# Nanobody design against a GFA family protein

Target, a GFA family protein from Gammaproteobacteria: MIEIPFEGGCRCQAIRYRCSAAPFVAYTCHCLECQRITSSAFATCIHVPVESFAVITGSPNANERISDSGNRLTTSFCGACGSALFVDNSARTRMRTVMVGTIDRAQDIEVSAHIWTSRRLPWSCCPRIIGFSRKGVTGDRIMHMTQLDLRAKLAFFTPSRPNPLVRSATVA

Starting nanobody, numbered sequentially along the chain: QVQLVESGGGLVRTGGSLRLSCAASGSDLGNAEFKWYRQAPGLQREWIATIDRNFPTKYASSVEGRFTGSRENEETVYLYLNNLEPEDTAVYYCEVVLQFDDGRYWGQGTQVTVSS

Co-folded model of the target and the binder:
């Protein structure tokens, strides 16, 4: 578990932030937009309360788009180095999505879900037991494991890191 | 997908009270955010409350102090309407926003009518 408070910043460190609350959830998103924003196979994200999150150094630039559902998505990024730091969604204004790659101790984040896996790049490897969704949770359900169920299923892999991933039984 | 059913509306006199219910079914609702809206004839839909397990319930200023929202369980939220006024006459709608899907799901609404 990540220690609170935790900090992060962009690649050049011109933008720094601090968060004083534990994440509600940590997940990977494999949608095409997240692939483009990160220039990678997926984004790794956490959700935190906005009121517990503060930019403590610098001022990020913002880029806005309208989602297919009509919600305003605002990506905050460093204007000097381009790193995307966090995203706000008008559908849920009290929480903030933080890009895990910008967190100083990102290794302490525990991913518990994978979404939009129908868009997953075929070479993007996952643990043998994978939870996934073809799109958000409304289309296909991601099977979340309890801590007990996770230990039973992950014993085969004997990983040094806790990874609560569970493959969804449904791909539609 | 997600299906929502609002209930509990009716006719009441000024100063009366009602309890509205929103029952959801479908996907994982544990971290979903529920919102209450209302729409009077000829007006735009007005947000009135947001209920989320991770945050205090938030209210529009027009109803704060008179309306109380609560979450019974993962699938059911209530809206307690107190000290009702004729201006509260509207169809009341429940909306849910899921944790990982920014889609918005609505019910058919329940009518509240406040007589003088």
């Amino acid at each position: 578990m990540i220690e609170i408070p935790f900090e992060g910043g962009c690649r050049c460190q011109a933008i720094r932030y601090r968060c004083s609350a534990a994440p509600f959830v940590a997940y990977t998103c494999h949608c095409l937009e997240c692939q483009r924003i990160t220039s990678s196979a997926f984004a790794t994200c956490i959700h935190v309360p906005v009121e517990s999150f503060a930019v403590i150094t610098g001022s990020p630039n913002a880029n806005e788009r309208i989602s297919d559902s009509g919600n305003r998505l605002t990506t905050s990024f460093c204007g000097a180095c381009g790193s995307a730091l966090f995203v706000d969604n008008s559908a849920r204004t009290r929480m903030r999505t933080v890009m895990v790659g910008t967190i100083d101790r990102a290794q302490d984040i525990e991913v518990s879900a994978h979404i939009w896996t129908s868009r997953r790049l075929p070479w993007s490897c996952c643990p043998r037991i994978i939870g996934f969704s073809r799109k958000g949770v409304t289309g296909d359900r991601i099977m979340h494991m309890t801590q007990l169920d996770l230990r039973a299923k992950l014993a085969f892999f004997t990983p040094s890191r806790p990874n609560p991933l569970v493959r969804s039984a449904t791909v539609a | 997908q997600v299906q929502l059913v609002e209930s509990g509306g009716g006719l009441v006199r000024t100063g009366g009270s009602l309890r509205l219910s929103c029952a959801a079914s479908g996907s994982d609702l544990g971290n979903a955010e529920f919102k209450w809206y209302r729409q009077a004839p000829g007006l735009q839909r007005e947000w009135i409350a947001t209920i989320d397990r991770n945050f205090p319930t938030k209210y529009a200023s027009s109803v704060e102090g008179r309306f109380t929202g609560s979450r019974e369980n993962e699938e059911t939220v209530y809206l307690y309407l107190n000290n009702l006024e004729p201006e509260d006459t509207a169809v009341y709608y429940c909306e849910v926003v899921l944790q990982f899907d920014d889609g918005r799901y609505w019910g058919q609404g329940t009518q509240v009518t406040v007589s003088s």

All structures and mutation effects here are computed predictions, assessed at the binding interface, and none is measured.

## The tip of CDR3

The first candidate, Asp102→Glu/Tyr105→Asn, is predicted to destabilize the complex. In the starting nanobody, Asp102 hydrogen-bonds to the target's Ser67, Ser69 and Asn71, while Tyr105 has no lasting contact. Glutamate may be too long for that polar site, but the candidate cannot be placed reliably and either mutation could be responsible.

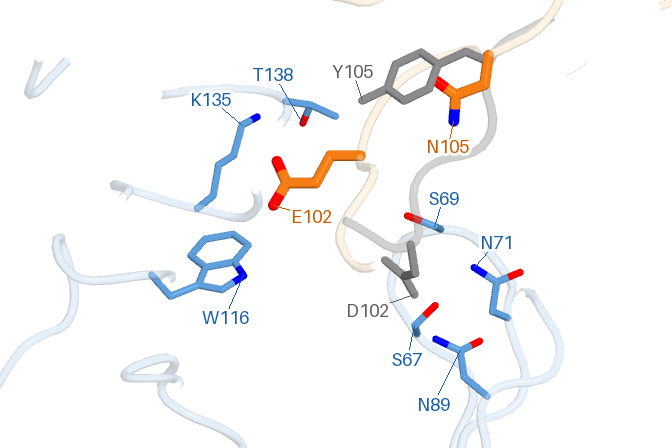
Asp102→Glu/Tyr105→Asn overlaid on the earlier pose near target Ser67, Ser69 and Asn71, with old side chains gray, new ones orange and target residues blue. Here and below, any dashes link polar atoms that lie close in one sampled model; the discussion ignores those that don't recur across predictions.

Phe100→Ile is computed to be strongly unfavorable. The binder's phenylalanine rests against target Val25, Tyr27, Ala113 and Ile115, and with isoleucine no dependable binding position emerges. Since both are hydrophobic, this patch probably needs the ring's size or flat shape.

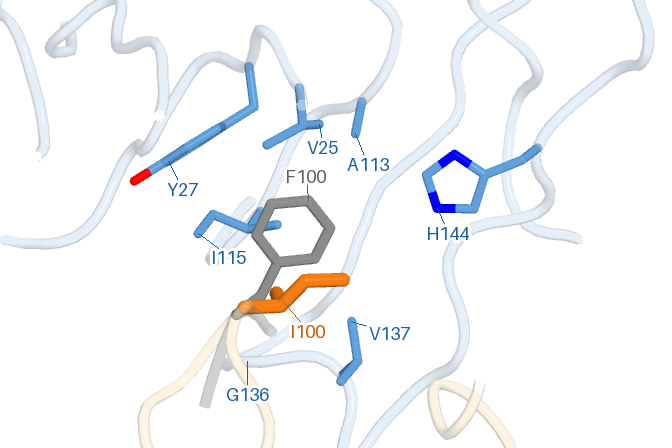
Phe100→Ile overlaid on the earlier pose, with target Val25, Tyr27, Ala113 and Ile115.

Asp101→His is predicted to stabilize the complex and joins the working design. The aspartate lies against target Gly136, whereas histidine only brushes target Ser69. The benefit seems indirect: the nanobody shifts, its Leu98 backbone gains a hydrogen bond to target Arg92, and its Asp102 meets target Asn89.

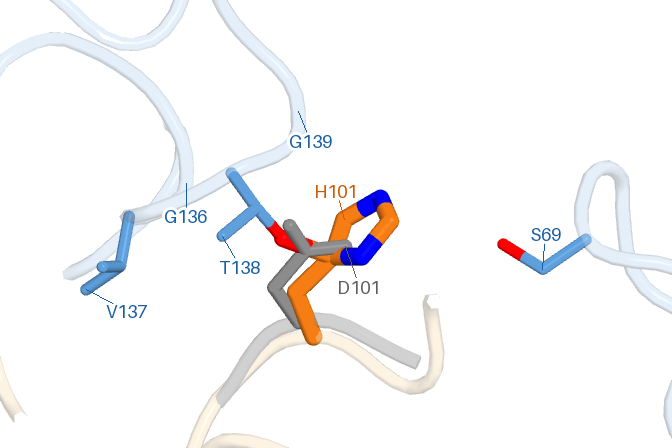
Asp101→His with target Ser69, Gly136 and Val137.

## CDR2 and the surrounding loops

Lys35→Asn/Asp52→Leu is computed to be strongly favorable, and both mutations are carried forward. Binder position 35 trades a marginal contact with target Ala91 for one with target Arg94. Position 52 gives up a salt bridge to target Arg92, and the leucine settles against target Phe24 and Met95 in a different overall pose. Burying these nonpolar side chains is a plausible source of the gain, though neither mutation is tested alone.

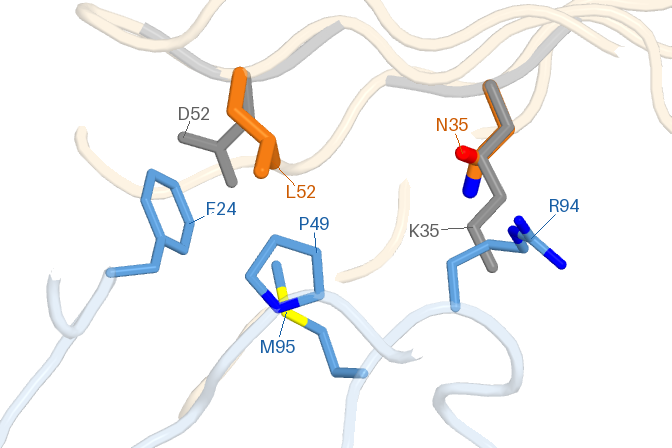
Lys35→Asn/Asp52→Leu with the old binder overlaid on the new pose, beside target Phe24, Arg94 and Met95.

Leu52→Ile/Asp102→Gly is predicted to destabilize the complex greatly. Isoleucine keeps leucine's partners, so suspicion falls on the binder's Asp102. In the working design it hydrogen-bonds to target Ser69 and Asn89, touches Ala91 and forms a salt bridge with Arg92; glycine merely grazes this site. The pose also shifts, costing the binder its Glu33 contact with target Met95 and its Arg104 hydrogen bond to target Ser90. A new backbone bond from binder Gln99 to target Arg92 does not appear to compensate.

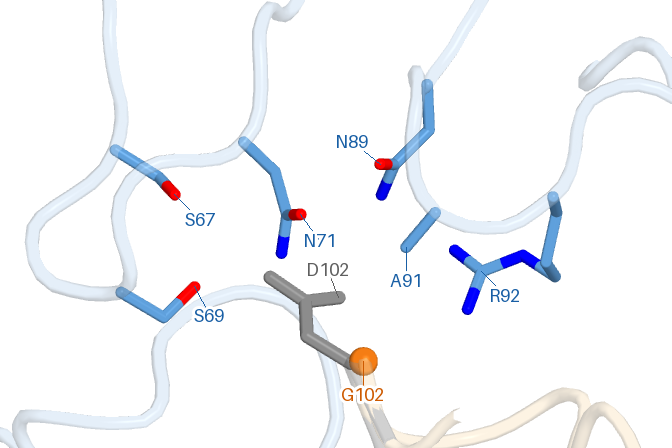
Asp102→Gly with target Ser69, Asn89, Ala91 and Arg92.

For Arg104→Phe, the computed effect is strongly unfavorable. The binder's arginine hydrogen-bonds to the backbone of target Ser90 and leans on Ala91. A phenyl ring cannot donate that bond, which may be why the candidate finds no well-defined pose.

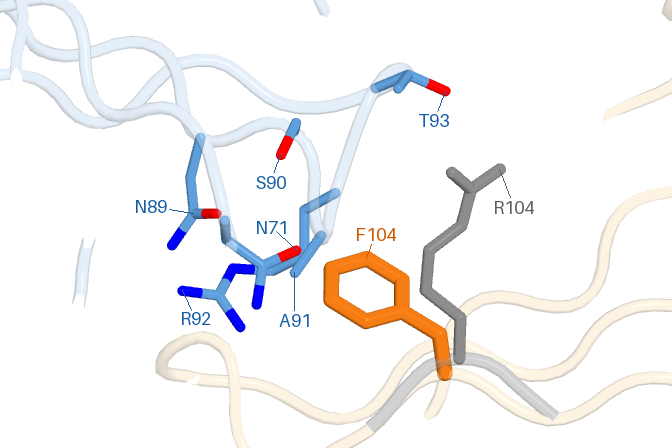
Arg104→Phe overlaid on the earlier pose, near target Ser90 and Ala91.

Asp28→Val/Val97→Pro is predicted to destabilize the complex severely. Binder Asp28, originally paired with target Arg141, no longer has a stable partner, while binder Val97 sits against target Arg92. Proline restricts the backbone and could distort the base of CDR3, but the modelled placement is uncertain and the two mutations cannot be separated.

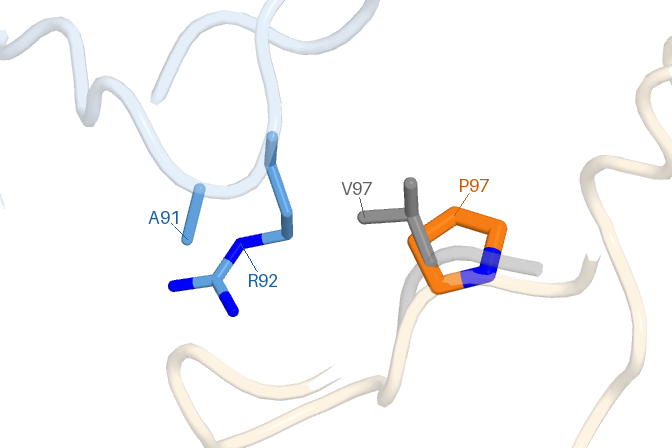
Val97→Pro with target Ala91 and Arg92.

Lys58→Ile is computed to be favorable and enters the working design. The lysine has no persistent target contact, whereas isoleucine reaches target Pro49 and Glu51, probably extending CDR2's nonpolar footprint over the proline ring. Binder Asp102 also regains a hydrogen bond to target Asn71.

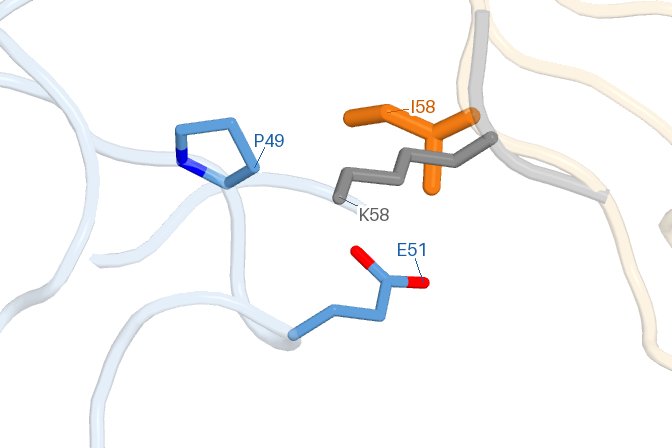
Lys58→Ile with target Pro49 and Glu51.

Arg104→Ile/Tyr105→Asn is predicted to destabilize the complex substantially, leaving no trustworthy pose. Like phenylalanine, isoleucine cannot replace the arginine's hydrogen bond to the target's Ser90 backbone. Binder Tyr105 has no regular target contact, although its replacement may contribute by disturbing the loop.

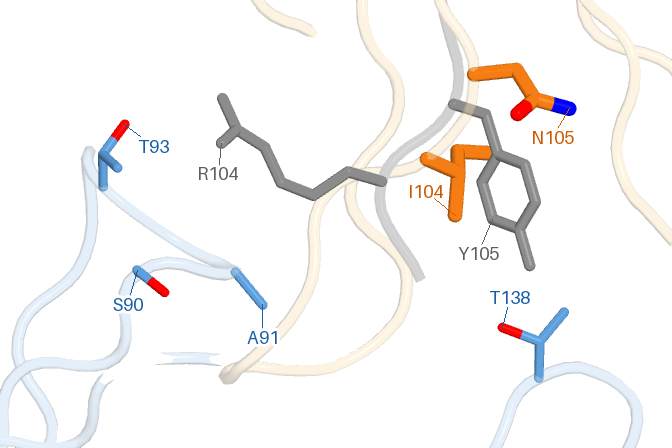
Arg104→Ile/Tyr105→Asn overlaid on the earlier pose, with target Ser90, Ala91 and Thr93.

## CDR1 beside Val25 and Met95

Asn31→Tyr is computed to be roughly neutral, so the working design keeps asparagine. That residue touches target Val25, and tyrosine adds target Phe24. The position evidently has room for a ring, but the contacts do not explain why it brings no gain.

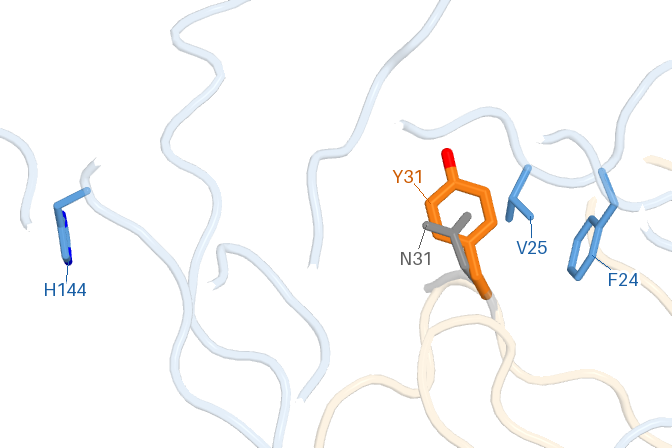
Asn31→Tyr with target Phe24, Val25 and His144.

With Glu33→Ala, the prediction is a large destabilization of the complex. The binder's glutamate lies along target Met95, and without it the nanobody's position becomes uncertain. Alanine may be too short to fill the space, and losing a negative charge near target Arg92 and Arg94 could also matter.

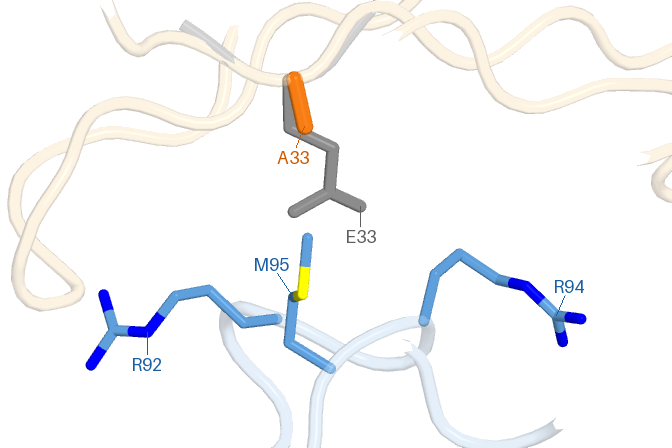
Glu33→Ala overlaid on the earlier pose, with target Arg92, Arg94 and Met95.

## CDR3 between Ile115 and the Arg92 loop

Phe100→Glu/His101→Asp is computed to be highly unfavorable and yields no reliable pose. In the working design, Phe100 touches target Ile142 as well as its original partners, and the His101 backbone hydrogen-bonds to target Arg92. Placing a carboxylate in a hydrophobic patch is likely costly, but the candidate also reverses the earlier favorable mutation at 101, so both may contribute.

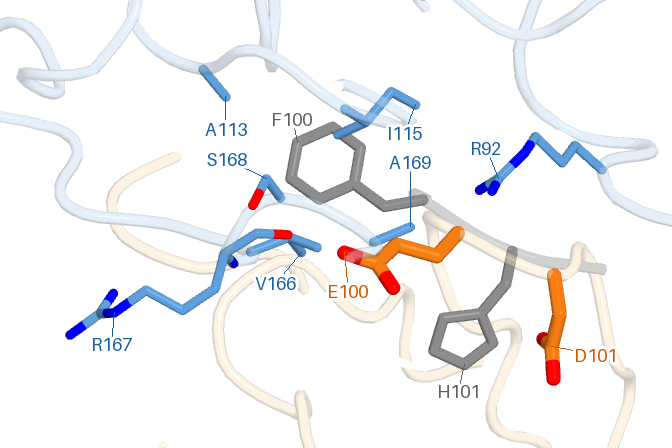
Phe100→Glu/His101→Asp with target Arg92, Ala113 and Ile115.

Asp102→Tyr/Gly103→Ala is predicted to destabilize the complex sharply. Tyrosine makes only a backbone hydrogen bond to target Asn71, giving up the aspartate's salt bridge and wider polar network, which is the likeliest cause. Binder position 103 has no consistent contact either way. The binder also loses its hydrogen bonds from Leu98 to target Arg92 and from Arg104 to target Ser90, while its Gln99 backbone gains one to Arg92.

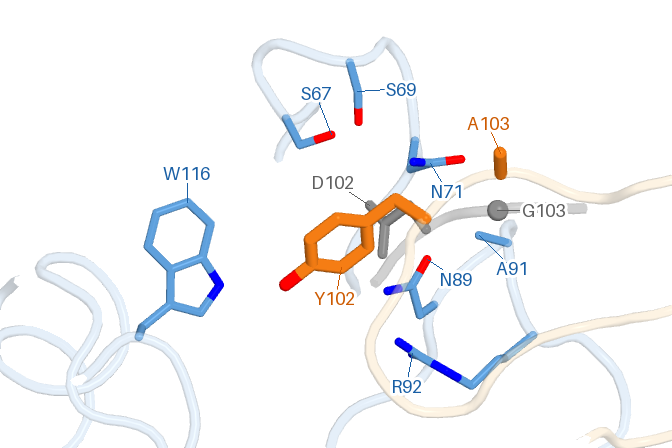
Asp102→Tyr/Gly103→Ala with target Ser69, Asn71, Asn89 and Arg92.

Computed as strongly unfavorable, Leu98→Val/Asp102→Ser weakens the modelled grip on target Arg92 from both positions. Valine only skims that residue, where the leucine backbone hydrogen-bonds to it. Serine, shorter than aspartate and uncharged, is left with a backbone bond to target Asn71, suggesting that polarity alone is insufficient. Elsewhere, binder Phe55 picks up target Ala21 and binder Asn31 loses target Val25.

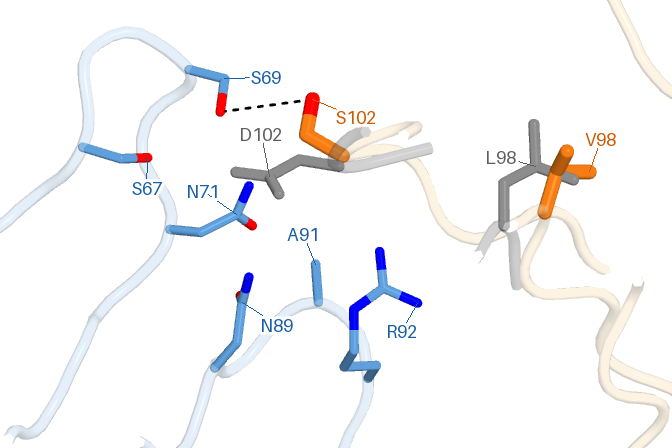
Leu98→Val/Asp102→Ser with target Ser69, Asn71, Asn89 and Arg92.

Leu98→Trp/Asp102→Leu is predicted to destabilize the complex heavily, and the nanobody cannot be positioned with any certainty. Leucine resembles aspartate in shape but offers neither charge nor side-chain hydrogen bonds. The bulky tryptophan may also displace the binder backbone that holds target Arg92.

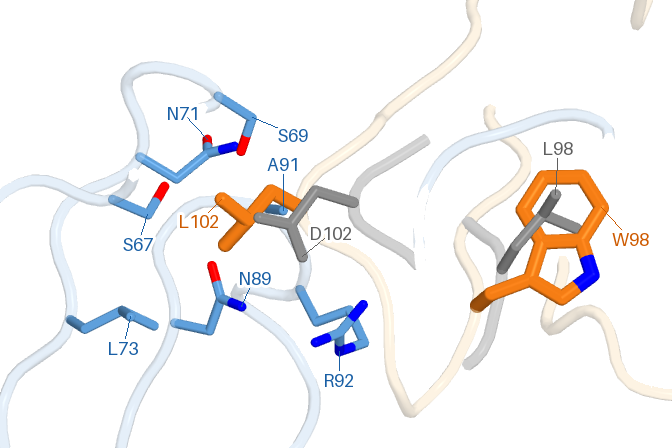
Leu98→Trp/Asp102→Leu overlaid on the earlier pose, with target Ser69, Asn71, Asn89 and Arg92.

## The whole interface

The best design carries Lys35→Asn/Asp52→Leu/Lys58→Ile/Asp101→His. It is computed to be far more favorable than the start, and its interface is predicted with confidence.

Final nanobody: QVQLVESGGGLVRTGGSLRLSCAASGSDLGNAEFNWYRQAPGLQREWIATILRNFPTIYASSVEGRFTGSRENEETVYLYLNNLEPEDTAVYYCEVVLQFHDGRYWGQGTQVTVSS

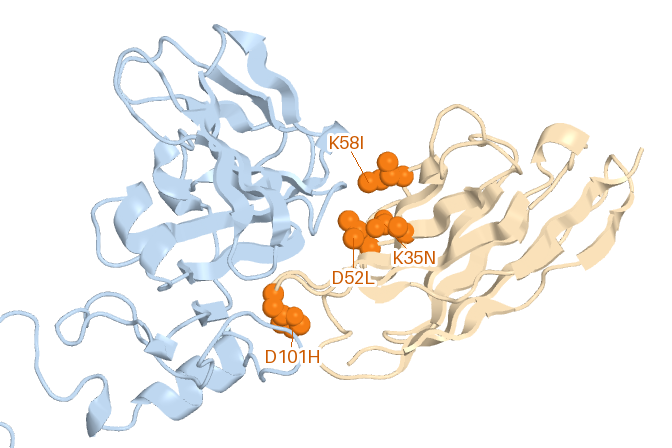
The final complex, with the target pale blue, the binder pale orange and the mutated side chains as orange spheres.

The predictions favor a CDR3 that combines a hydrophobic anchor with a polar one. Binder position 100 needs a large ring such as phenylalanine against target Val25, Tyr27, Ala113, Ile115 and Ile142. Position 102 appears to need aspartate for target Ser69, Asn71, Asn89 and Arg92, though every replacement comes with a second mutation. Binder Arg104 donates a hydrogen bond to the target's Ser90 backbone, and the backbones of binder Leu98 and His101 hold target Arg92.

In CDR2, the predictions favor nonpolar side chains: leucine at 52 (introduced with Asn35) against target Phe24 and Met95, the existing Phe55 against target Ala22, Phe24 and Pro49, and isoleucine at 58 against target Pro49 and Glu51. In CDR1 they favor keeping Glu33 beside target Met95, while position 31 accepts asparagine or tyrosine.

They argue against a smaller or charged residue at binder position 100, aspartate at 101, hydrophobic residues at 104 and alanine at 33. Replacing Asp102, changing Leu98 or putting proline at 97 also looks risky, on the weaker evidence of paired mutations.